Edits to a minibinder against an Lrp/AsnC family regulator

The surface that the binder covers consists of a helix, a strand and the loop following that strand, where hydrophobic side chains lie beside an asparagine, an arginine and an open edge of backbone. It belongs to an Lrp/AsnC family transcriptional regulator from an unclassified Novosphingobium, and the sequence shown may be a single domain. All structures and outcomes here come from computation, and none from experiment.

Target: MARHKRLEKLGVITGYRTEIALALIRPSIRVMIEMRLARHSTDDFRHLEMLLREDNRVLEAAEISGKMDYYASLCLRDMNELRDFIDNLTGKAPVIEAVNSFVVLHMAKSPIVPPLE

Starting 78-residue binder: MRFRSDENGVEVVTDSDELANRIVKVLLDFYDEKGDAIGPIEIRLNKEGELIISAEYKPGIDEASRKELVSLVLKELL

Structure prediction before any mutation:
């Protein structure tokens, strides 16, 4: 029991330490984006997902239901990086027809790993 | 560069990333100082390559706070 719980805590602590270290090393803003796609083919979603997965500025991303199709949470230095991110993403995935970005005002709860128990 | 304000909020349109950074800082600092006076800060990029930075006032914001925010934003534009 105790040894197993200890190993799990060490893994979680390492993950959280990495996220905290990024924020402490450089100024950053958290931005959430919503994207609408012009069409909803499987290939278009796979391509978008690959681009988001490969960009280290993306902290999480998911397909959503509703008027927008995809969401991503970003950690960026400034508006220069936001412009670069949007231009690069829409240039590589022209299926994206709209991008709305929202600056995170306050993080009430940080993303966490689901409980292991 | 364009600036608009009305009873619902403020909007700045600029192709300058430096100005955009200063405007976002003003909006975030205002949020930190005034609590719930403003809500969403939205940023869009138009076809002309301009950033559209907007902030909405929360219901119940007083006129003095609206005028203060406009003044802070205008100061960065000058």
């Amino acid at each position: 029991m105790a040894r197993h719980k200890r190993l799990e805590k060490l893994g979680v602590i390492t993950g959280y330490r990495t996220e905290i270290a990024l924020a402490l090393i450089r100024p950053s803003i958290r931005v959430m984006i919503e994207m609408r796609l012009a069409r909803h083919s499987t290939d278009d979603f796979r391509h978008l997902e690959m681009l988001l997965r490969e960009d280290n500025r993306v902290l999480e991303a998911a397909e959503i239901s509703g008027k927008m199709d995809y969401y991503a949470s970003l950690c960026l230095r400034d508006m220069n990086e936001l412009r670069d991110f949007i231009d690069n993403l829409t240039g590589k995935a022209p299926v994206i027809e709209a991008v709305n970005s929202f600056v995170v005002l306050h993080m009430a709860k940080s993303p966490i790993v689901p409980p292991l128990e | 560069m364009r600036f608009r304000s009305d009873e619902n909020g403020v909007e700045v349109v600029t192709d300058s990333d430096e100005l955009a950074n200063r405007i976002v800082k003003v909006l975030l600092d205002f949020y930190d100082e005034k609590g719930d006076a403003i809500g969403p800060i939205e940023i869009r990029l138009n076809k002309e390559g301009e950033l559209i930075i907007s902030a909405e006032y929360k219901p119940g914001i007083d006129e003095a706070s609206r005028k203060e925010l406009v003044s802070l934003v205008l100061k960065e534009l000058l």

The target helix presents M79, N80, L82, R83 and I86, and the strand and loop run from V99 to H106. The binder meets them mainly with its first helix and third strand, the latter pairing with the target's strand. Each mutant is compared with the parent sequence, meaning the best design so far. Edited residues always belong to the binder.

Mutant 1 combines E42->Q, R44->K and L45->E on the third strand. E42 packs against target F102, R44 grazes V99 and N100, and L45 rests on R83 and I86. Together the edits are predicted to destabilize the complex severely, and no reliable pose emerges. A carboxylate at 45 might pair with R83, but it would be a poor neighbor for I86, which may explain part of the loss.

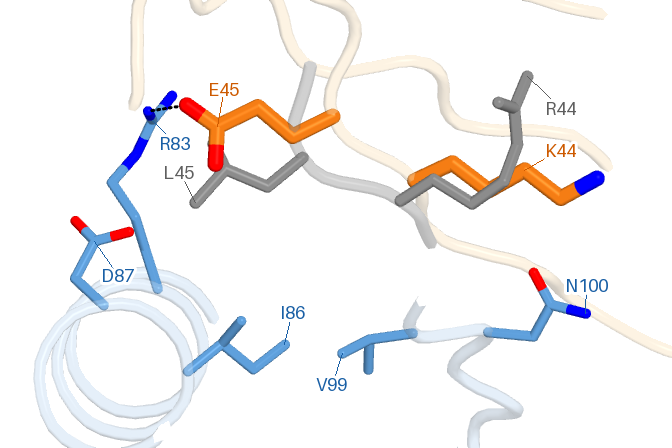
L45->E and R44->K near target R83, I86, V99 and N100, with old side chains gray, new ones orange and target residues blue. The close-ups each come from a single predicted structure, whose polar contacts are dashed; some don't hold up in repeat predictions, and the text doesn't count them.

Mutant 2 carries I43->L, R44->L and G49->K. I43 packs against target M79, L82 and V103 and pairs its backbone with S101, R44 lies at the edge of the interface, and the backbone of G49 hydrogen-bonds to R83. The result is computed to be highly unfavorable, with the binder's placement left uncertain. Leucine lacks isoleucine's strand-favoring beta branch, and lysine may not tolerate the backbone shape that glycine adopts.

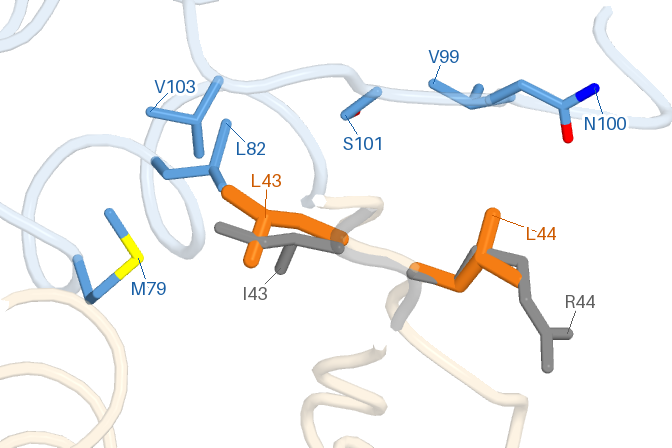
I43->L and R44->L with target M79, L82, V99, N100, S101 and V103.

In mutant 3 the edits are D15->N, N21->D and L28->F. D15 brushes target R83, L28 contacts V103, and N21 packs on M79 while hydrogen-bonding to its backbone and to N80. This set is expected to hurt badly. No dependable interface remains to inspect, although aspartate ordinarily cannot donate a hydrogen bond as asparagine does, and phenylalanine may crowd V103.

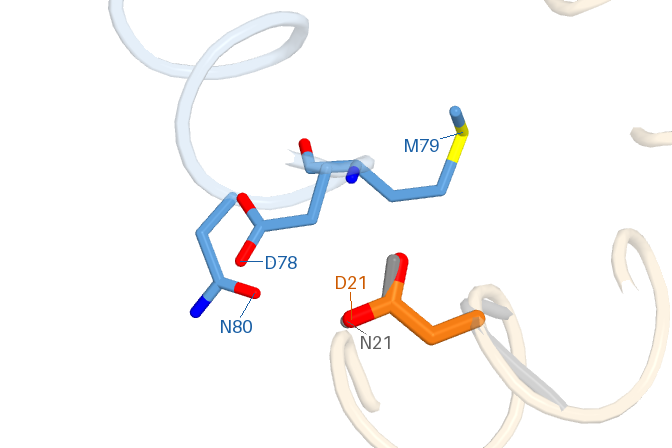
N21->D, laid onto the parent's pose, beside target D78, M79 and N80.

Mutant 4 introduces E42->A, R44->P and G49->D, replacing the residue on target F102, the light contact with V99 and N100, and the glycine bonded to R83. A large destabilization is predicted, and the binder finds no convincing position. Proline is a plausible cause, since it lacks an amide hydrogen and could distort the strand right beside the pairing residue I43.

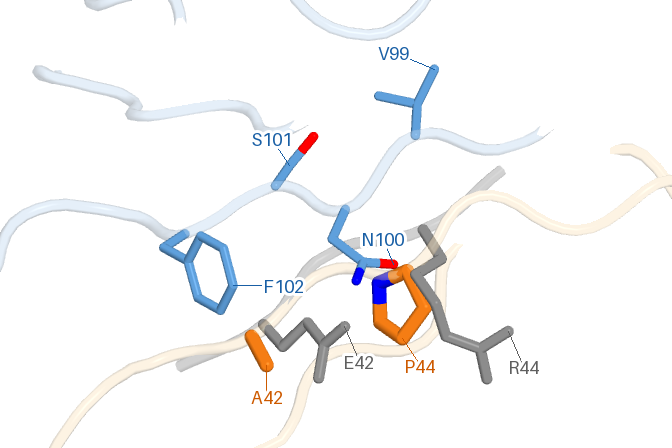
E42->A and R44->P opposite target V99, N100, S101 and F102.

Mutant 5 pairs N21->K with I43->L. Both original residues touch target M79, one from the helix and one from the strand. The pair is computed to be strongly unfavorable and yields no trustworthy pose. Disturbing both sides of the methionine may be too much, with lysine far longer than the residue it replaces. I43->L also appears in mutant 2, but in neither case alone.

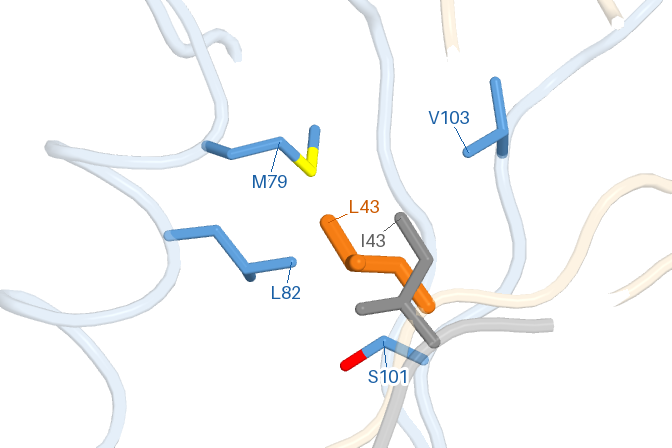
I43->L, placed on the parent's pose, among target M79, L82, S101 and V103.

Mutant 6 makes the neighboring edits A20->H and N21->S. A20 sits against target M79, and N21 supplies hydrogen bonds to M79 and N80. The prediction is a sharply destabilized complex with no settled arrangement. Where a methyl group already reaches the target, a histidine ring may not fit, though this mutant cannot separate that effect from the serine's.

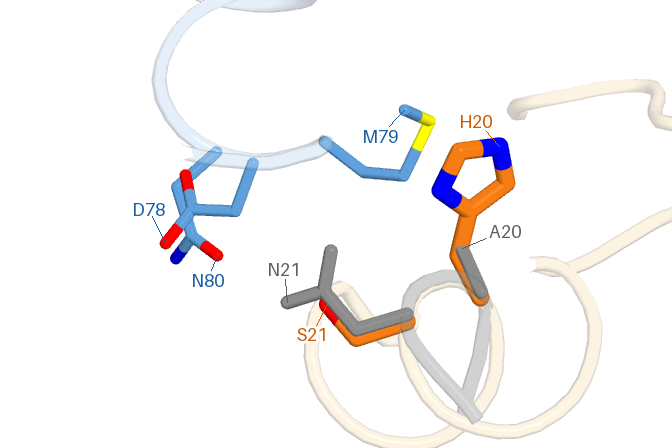
N21->S and A20->H, overlaid on the parent's pose, near target D78, M79 and N80.

Mutant 7 brings together E42->D, L45->M and L51->I. E42 lies on target F102, both leucines pack against R83, and L45 also reaches I86. Conservative as they are, these edits are expected to hurt greatly, and the docking becomes unreliable. Reshaping both leucines may spoil the fit along the arginine's aliphatic stem, while aspartate has less reach toward F102.

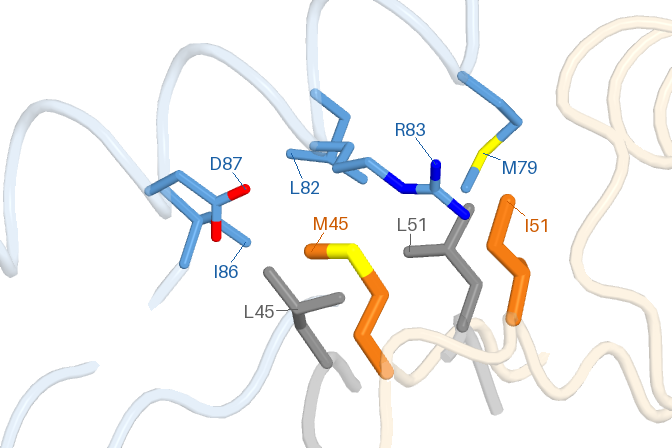
L45->M and L51->I with target M79, L82, R83, I86 and D87.

Mutant 8 has E42->D and L51->K, at positions touching target F102 and R83 respectively. It too is computed to be very unfavorable and has no well-defined pose. Lysine would put a positive charge beside R83 in place of nonpolar packing. Aspartate, which favors strands only weakly, could also contribute.

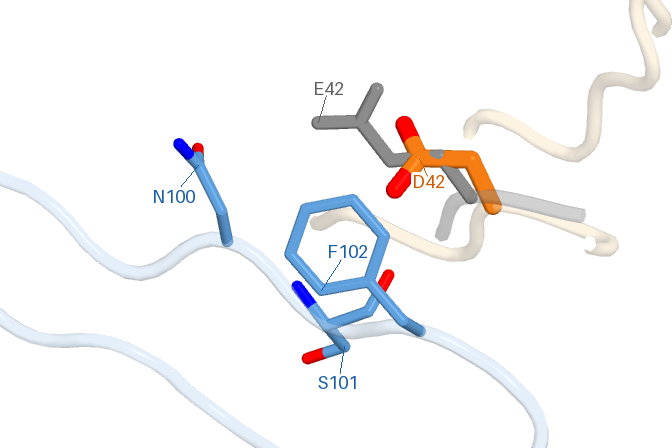
E42->D, modelled on the parent's pose, across from target N100, S101 and F102.

Mutant 9 consists of Y31->F and I41->M. Both original side chains pack on target L105, and I41 also contacts V103 and pairs with its backbone. The edits are predicted to destabilize the complex heavily, leaving the binding mode unresolved. A flexible methionine may brace the strand less well than isoleucine. The starting contacts show no role for the tyrosine's hydroxyl.

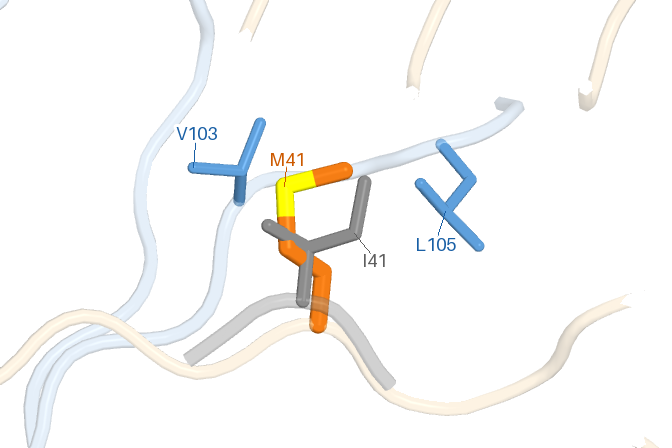
I41->M beside target V103 and L105.

Mutant 10 applies D17->Q and L28->W to the first helix. D17 packs against target N80 and R83, hydrogen-bonding to the former and forming a salt bridge with the latter, while L28 touches V103. The expected harm is large, and no credible pose results. Glutamine cannot keep the salt bridge, and tryptophan may be too bulky beside V103.

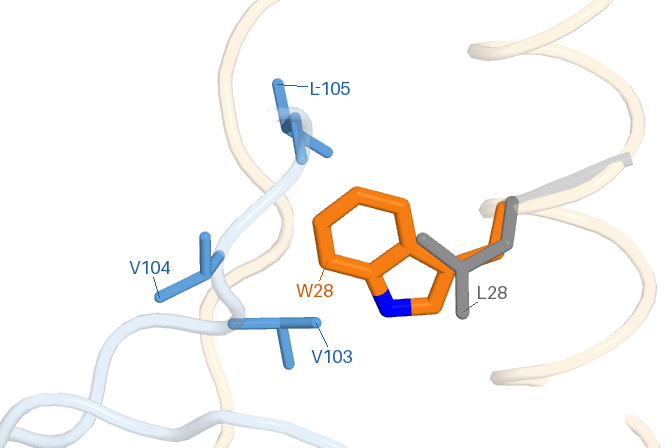
L28->W, set onto the parent's pose, near target V103, V104 and L105.

Mutant 11 combines E42->K and R44->Q. E42 packs on target F102, and R44 makes only glancing contact with V99 and N100. The pair is predicted to stabilize the complex, and this mutant becomes the parent sequence. K42 now packs on both N100 and F102, and Q44 hydrogen-bonds to N100. Lysine's long stem and glutamine's amide seem to suit this face of the target strand, although their contributions cannot be separated.

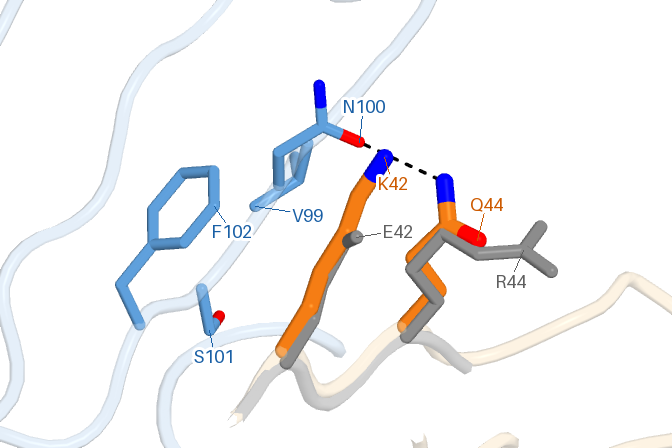
E42->K and R44->Q with target V99, N100, S101 and F102.

Mutant 12 adds D17->L, Y31->W and K42->N to the new parent. D17 engages target N80 and R83, Y31 lies against L105, and K42 spans N100 and F102. The combination is computed to be markedly unfavorable, and the pose is no longer secure. Leucine can make neither polar interaction of D17, so both replacements tried there remove the charge facing R83. The larger ring at 31 and shorter chain at 42 may add to the damage.

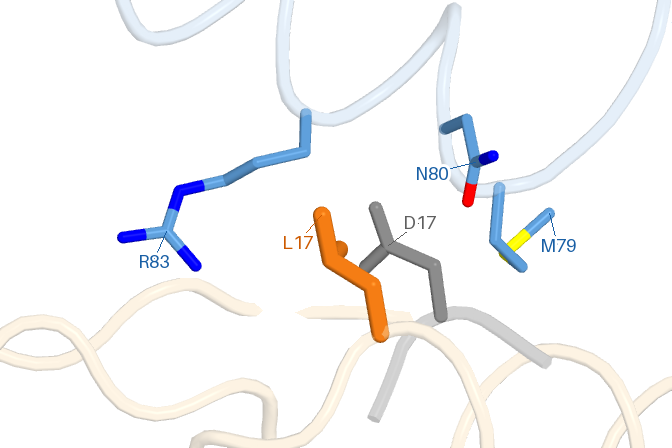
D17->L near target M79, N80 and R83.

Mutant 13 contains D15->Y, L28->W and I43->T. In this parent the backbone of D15 hydrogen-bonds to target R83, L28 touches V103, and I43 packs among M79, L82 and V103. These edits are expected to hurt a great deal and give no firm placement. Threonine keeps the beta branch but brings a hydroxyl into a hydrophobic cluster, and position 28 again receives a large ring.

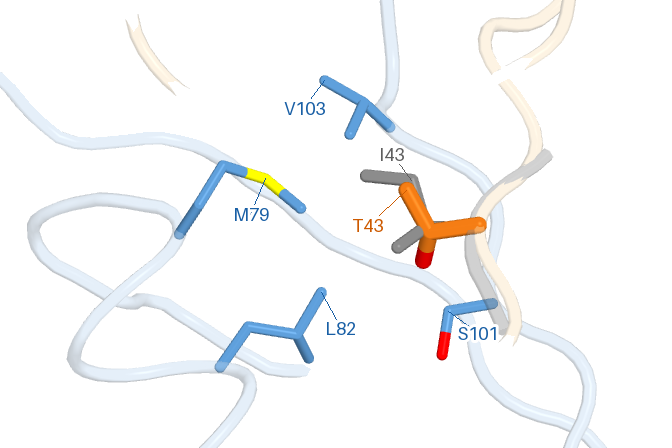
I43->T among target M79, L82, S101 and V103.

Mutant 14 couples N21->G with I41->V. N21 bonds to target M79 and N80, and I41 packs on V103 and L105. The complex is predicted to be far less stable, with no persuasive pose. Glycine removes all side-chain hydrogen bonding at 21 and tends to loosen a helix, while valine offers the hydrophobic patch one carbon fewer.

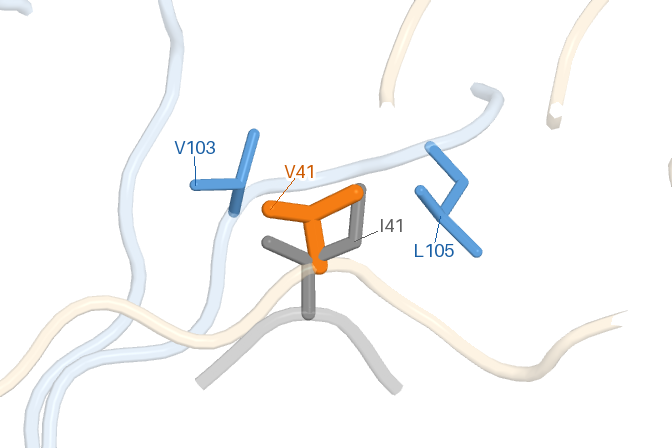
I41->V, superposed on the parent's pose, beside target V103 and L105.

Mutant 15 carries Y31->L, K42->S and E50->D. Y31 contacts target L105, K42 covers N100 and F102, and E50 only skims R83. The computed effect is very unfavorable, and the binder's position is indeterminate. Serine is probably too short to replace the lysine's packing, and leucine may not reach L105 as the tyrosine does.

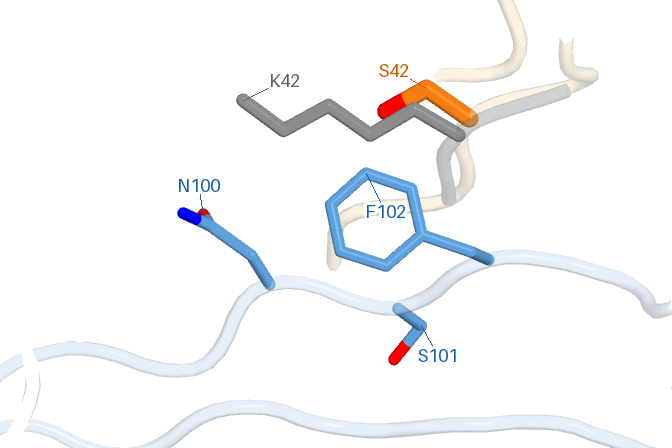
K42->S opposite target N100, S101 and F102.

Mutant 16 introduces N21->S, P40->E and L77->F. N21 packs on target M79 and hydrogen-bonds to its backbone and to N80, whereas P40 and L77 have no persistent target contact. The set is expected to help, and all three edits pass into the parent sequence. S21 keeps only the bond to the M79 backbone, E40 packs on F102, and F77 stays off the target. Binder D17 also gains contact with M79, and L28 with L105. Replacing proline may let the strand settle against F102. Since serine is tolerated here, histidine becomes the likelier problem in mutant 6, although the backgrounds differ.

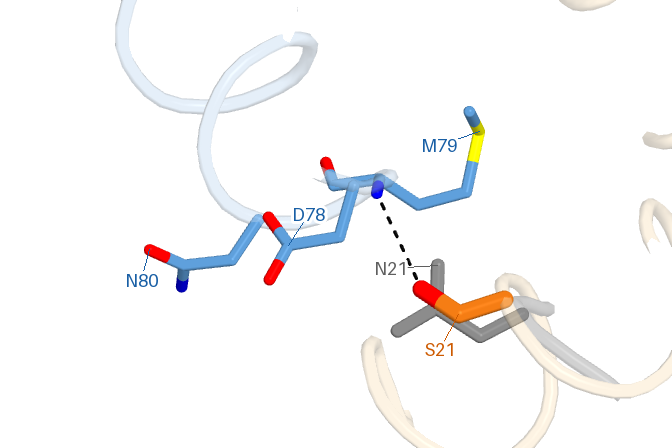
N21->S beside target D78, M79 and N80.

Mutant 17 pairs L51->F with K58->R. L51 now touches target M79 and R83 only lightly, and K58 sits in a loop without lasting target contact. The edits are computed to be favorable and both are kept. F51 packs against M79, L82 and R83, while R58 just reaches L105. Binder S21 gains packing on M79 as D17 loses it. The ring probably fills space against the target helix that isoleucine or lysine would not, though R58 may share the credit.

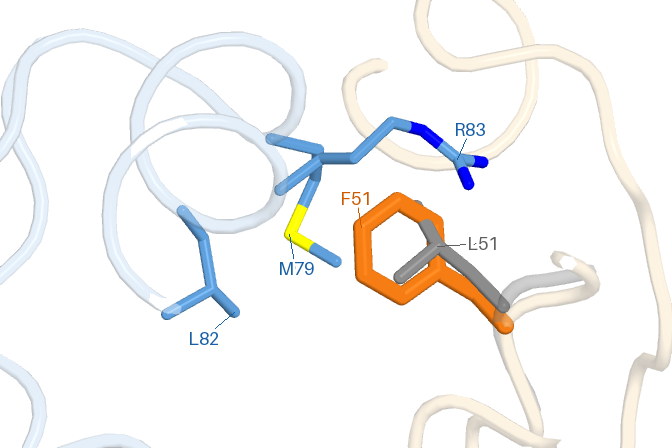
L51->F with target M79, L82 and R83.

Mutant 18 makes the edits D36->G, G39->S and R66->K. G39 grazes target L105, and the other two have no consistent contact with the target. The set is predicted to stabilize the complex and is carried forward. S39 still only grazes L105, and G36 and K66 remain off the interface. Elsewhere, binder V24 gains packing on V103 and S21 loses its packing on M79. The contacts at the edited positions do not explain the gain.

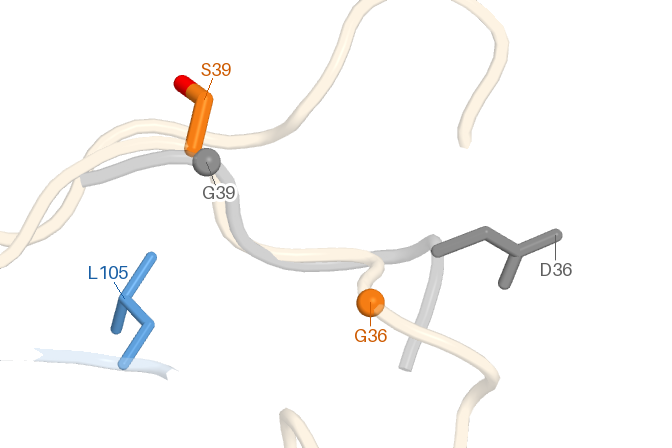
G39->S and D36->G, with target L105.

Mutant 18 is the best design overall, accumulating the edits of mutants 11, 16, 17 and 18. Its modelled interface is confident, and it is computed to be much more favorable than the starting design.

Final binder: MRFRSDENGVEVVTDSDELASRIVKVLLDFYDEKGGAISEIKIQLNKEGEFIISAEYRPGIDEASKKELVSLVLKEFL

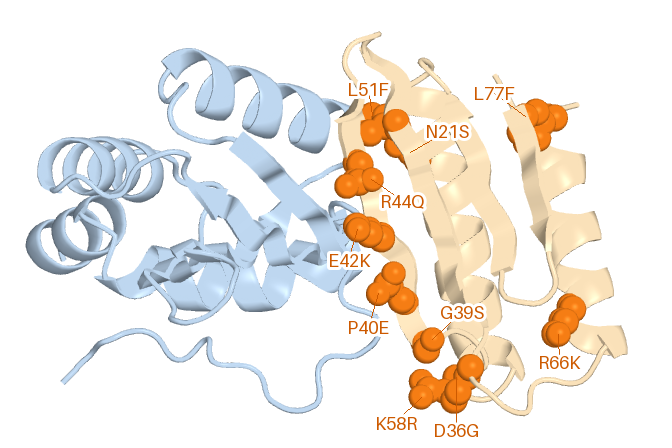
The final complex, with the target pale blue, the binder pale orange and side chains that differ from the start as orange spheres.

For this target, the predictions favor a binder strand that pairs with S101 and V103 and lays hydrophobic side chains over M79, L82, V103 and L105. Isoleucines at binder positions 41 and 43 fill that role, supported by A20, V24, L28 and Y31 from the helix. Around target R83, the preferred arrangement has an aspartate at 17 for the salt bridge, glycine at 49, leucine at 45 reaching I86, and phenylalanine at 51 reaching M79 and L82. A small hydrogen-bonding residue at 21 suits the M79 backbone. Target N100 and F102 are best met by long polar side chains, here E40, K42 and Q44.

The predictions disfavor mutants that remove the charge at 17, put large rings at 20 or 28, replace either isoleucine or G49, shorten residue 42, place proline at 44, or introduce charge at 21, 45 or 51. Every mutant carries several edits, so these preferences are inferences from combinations.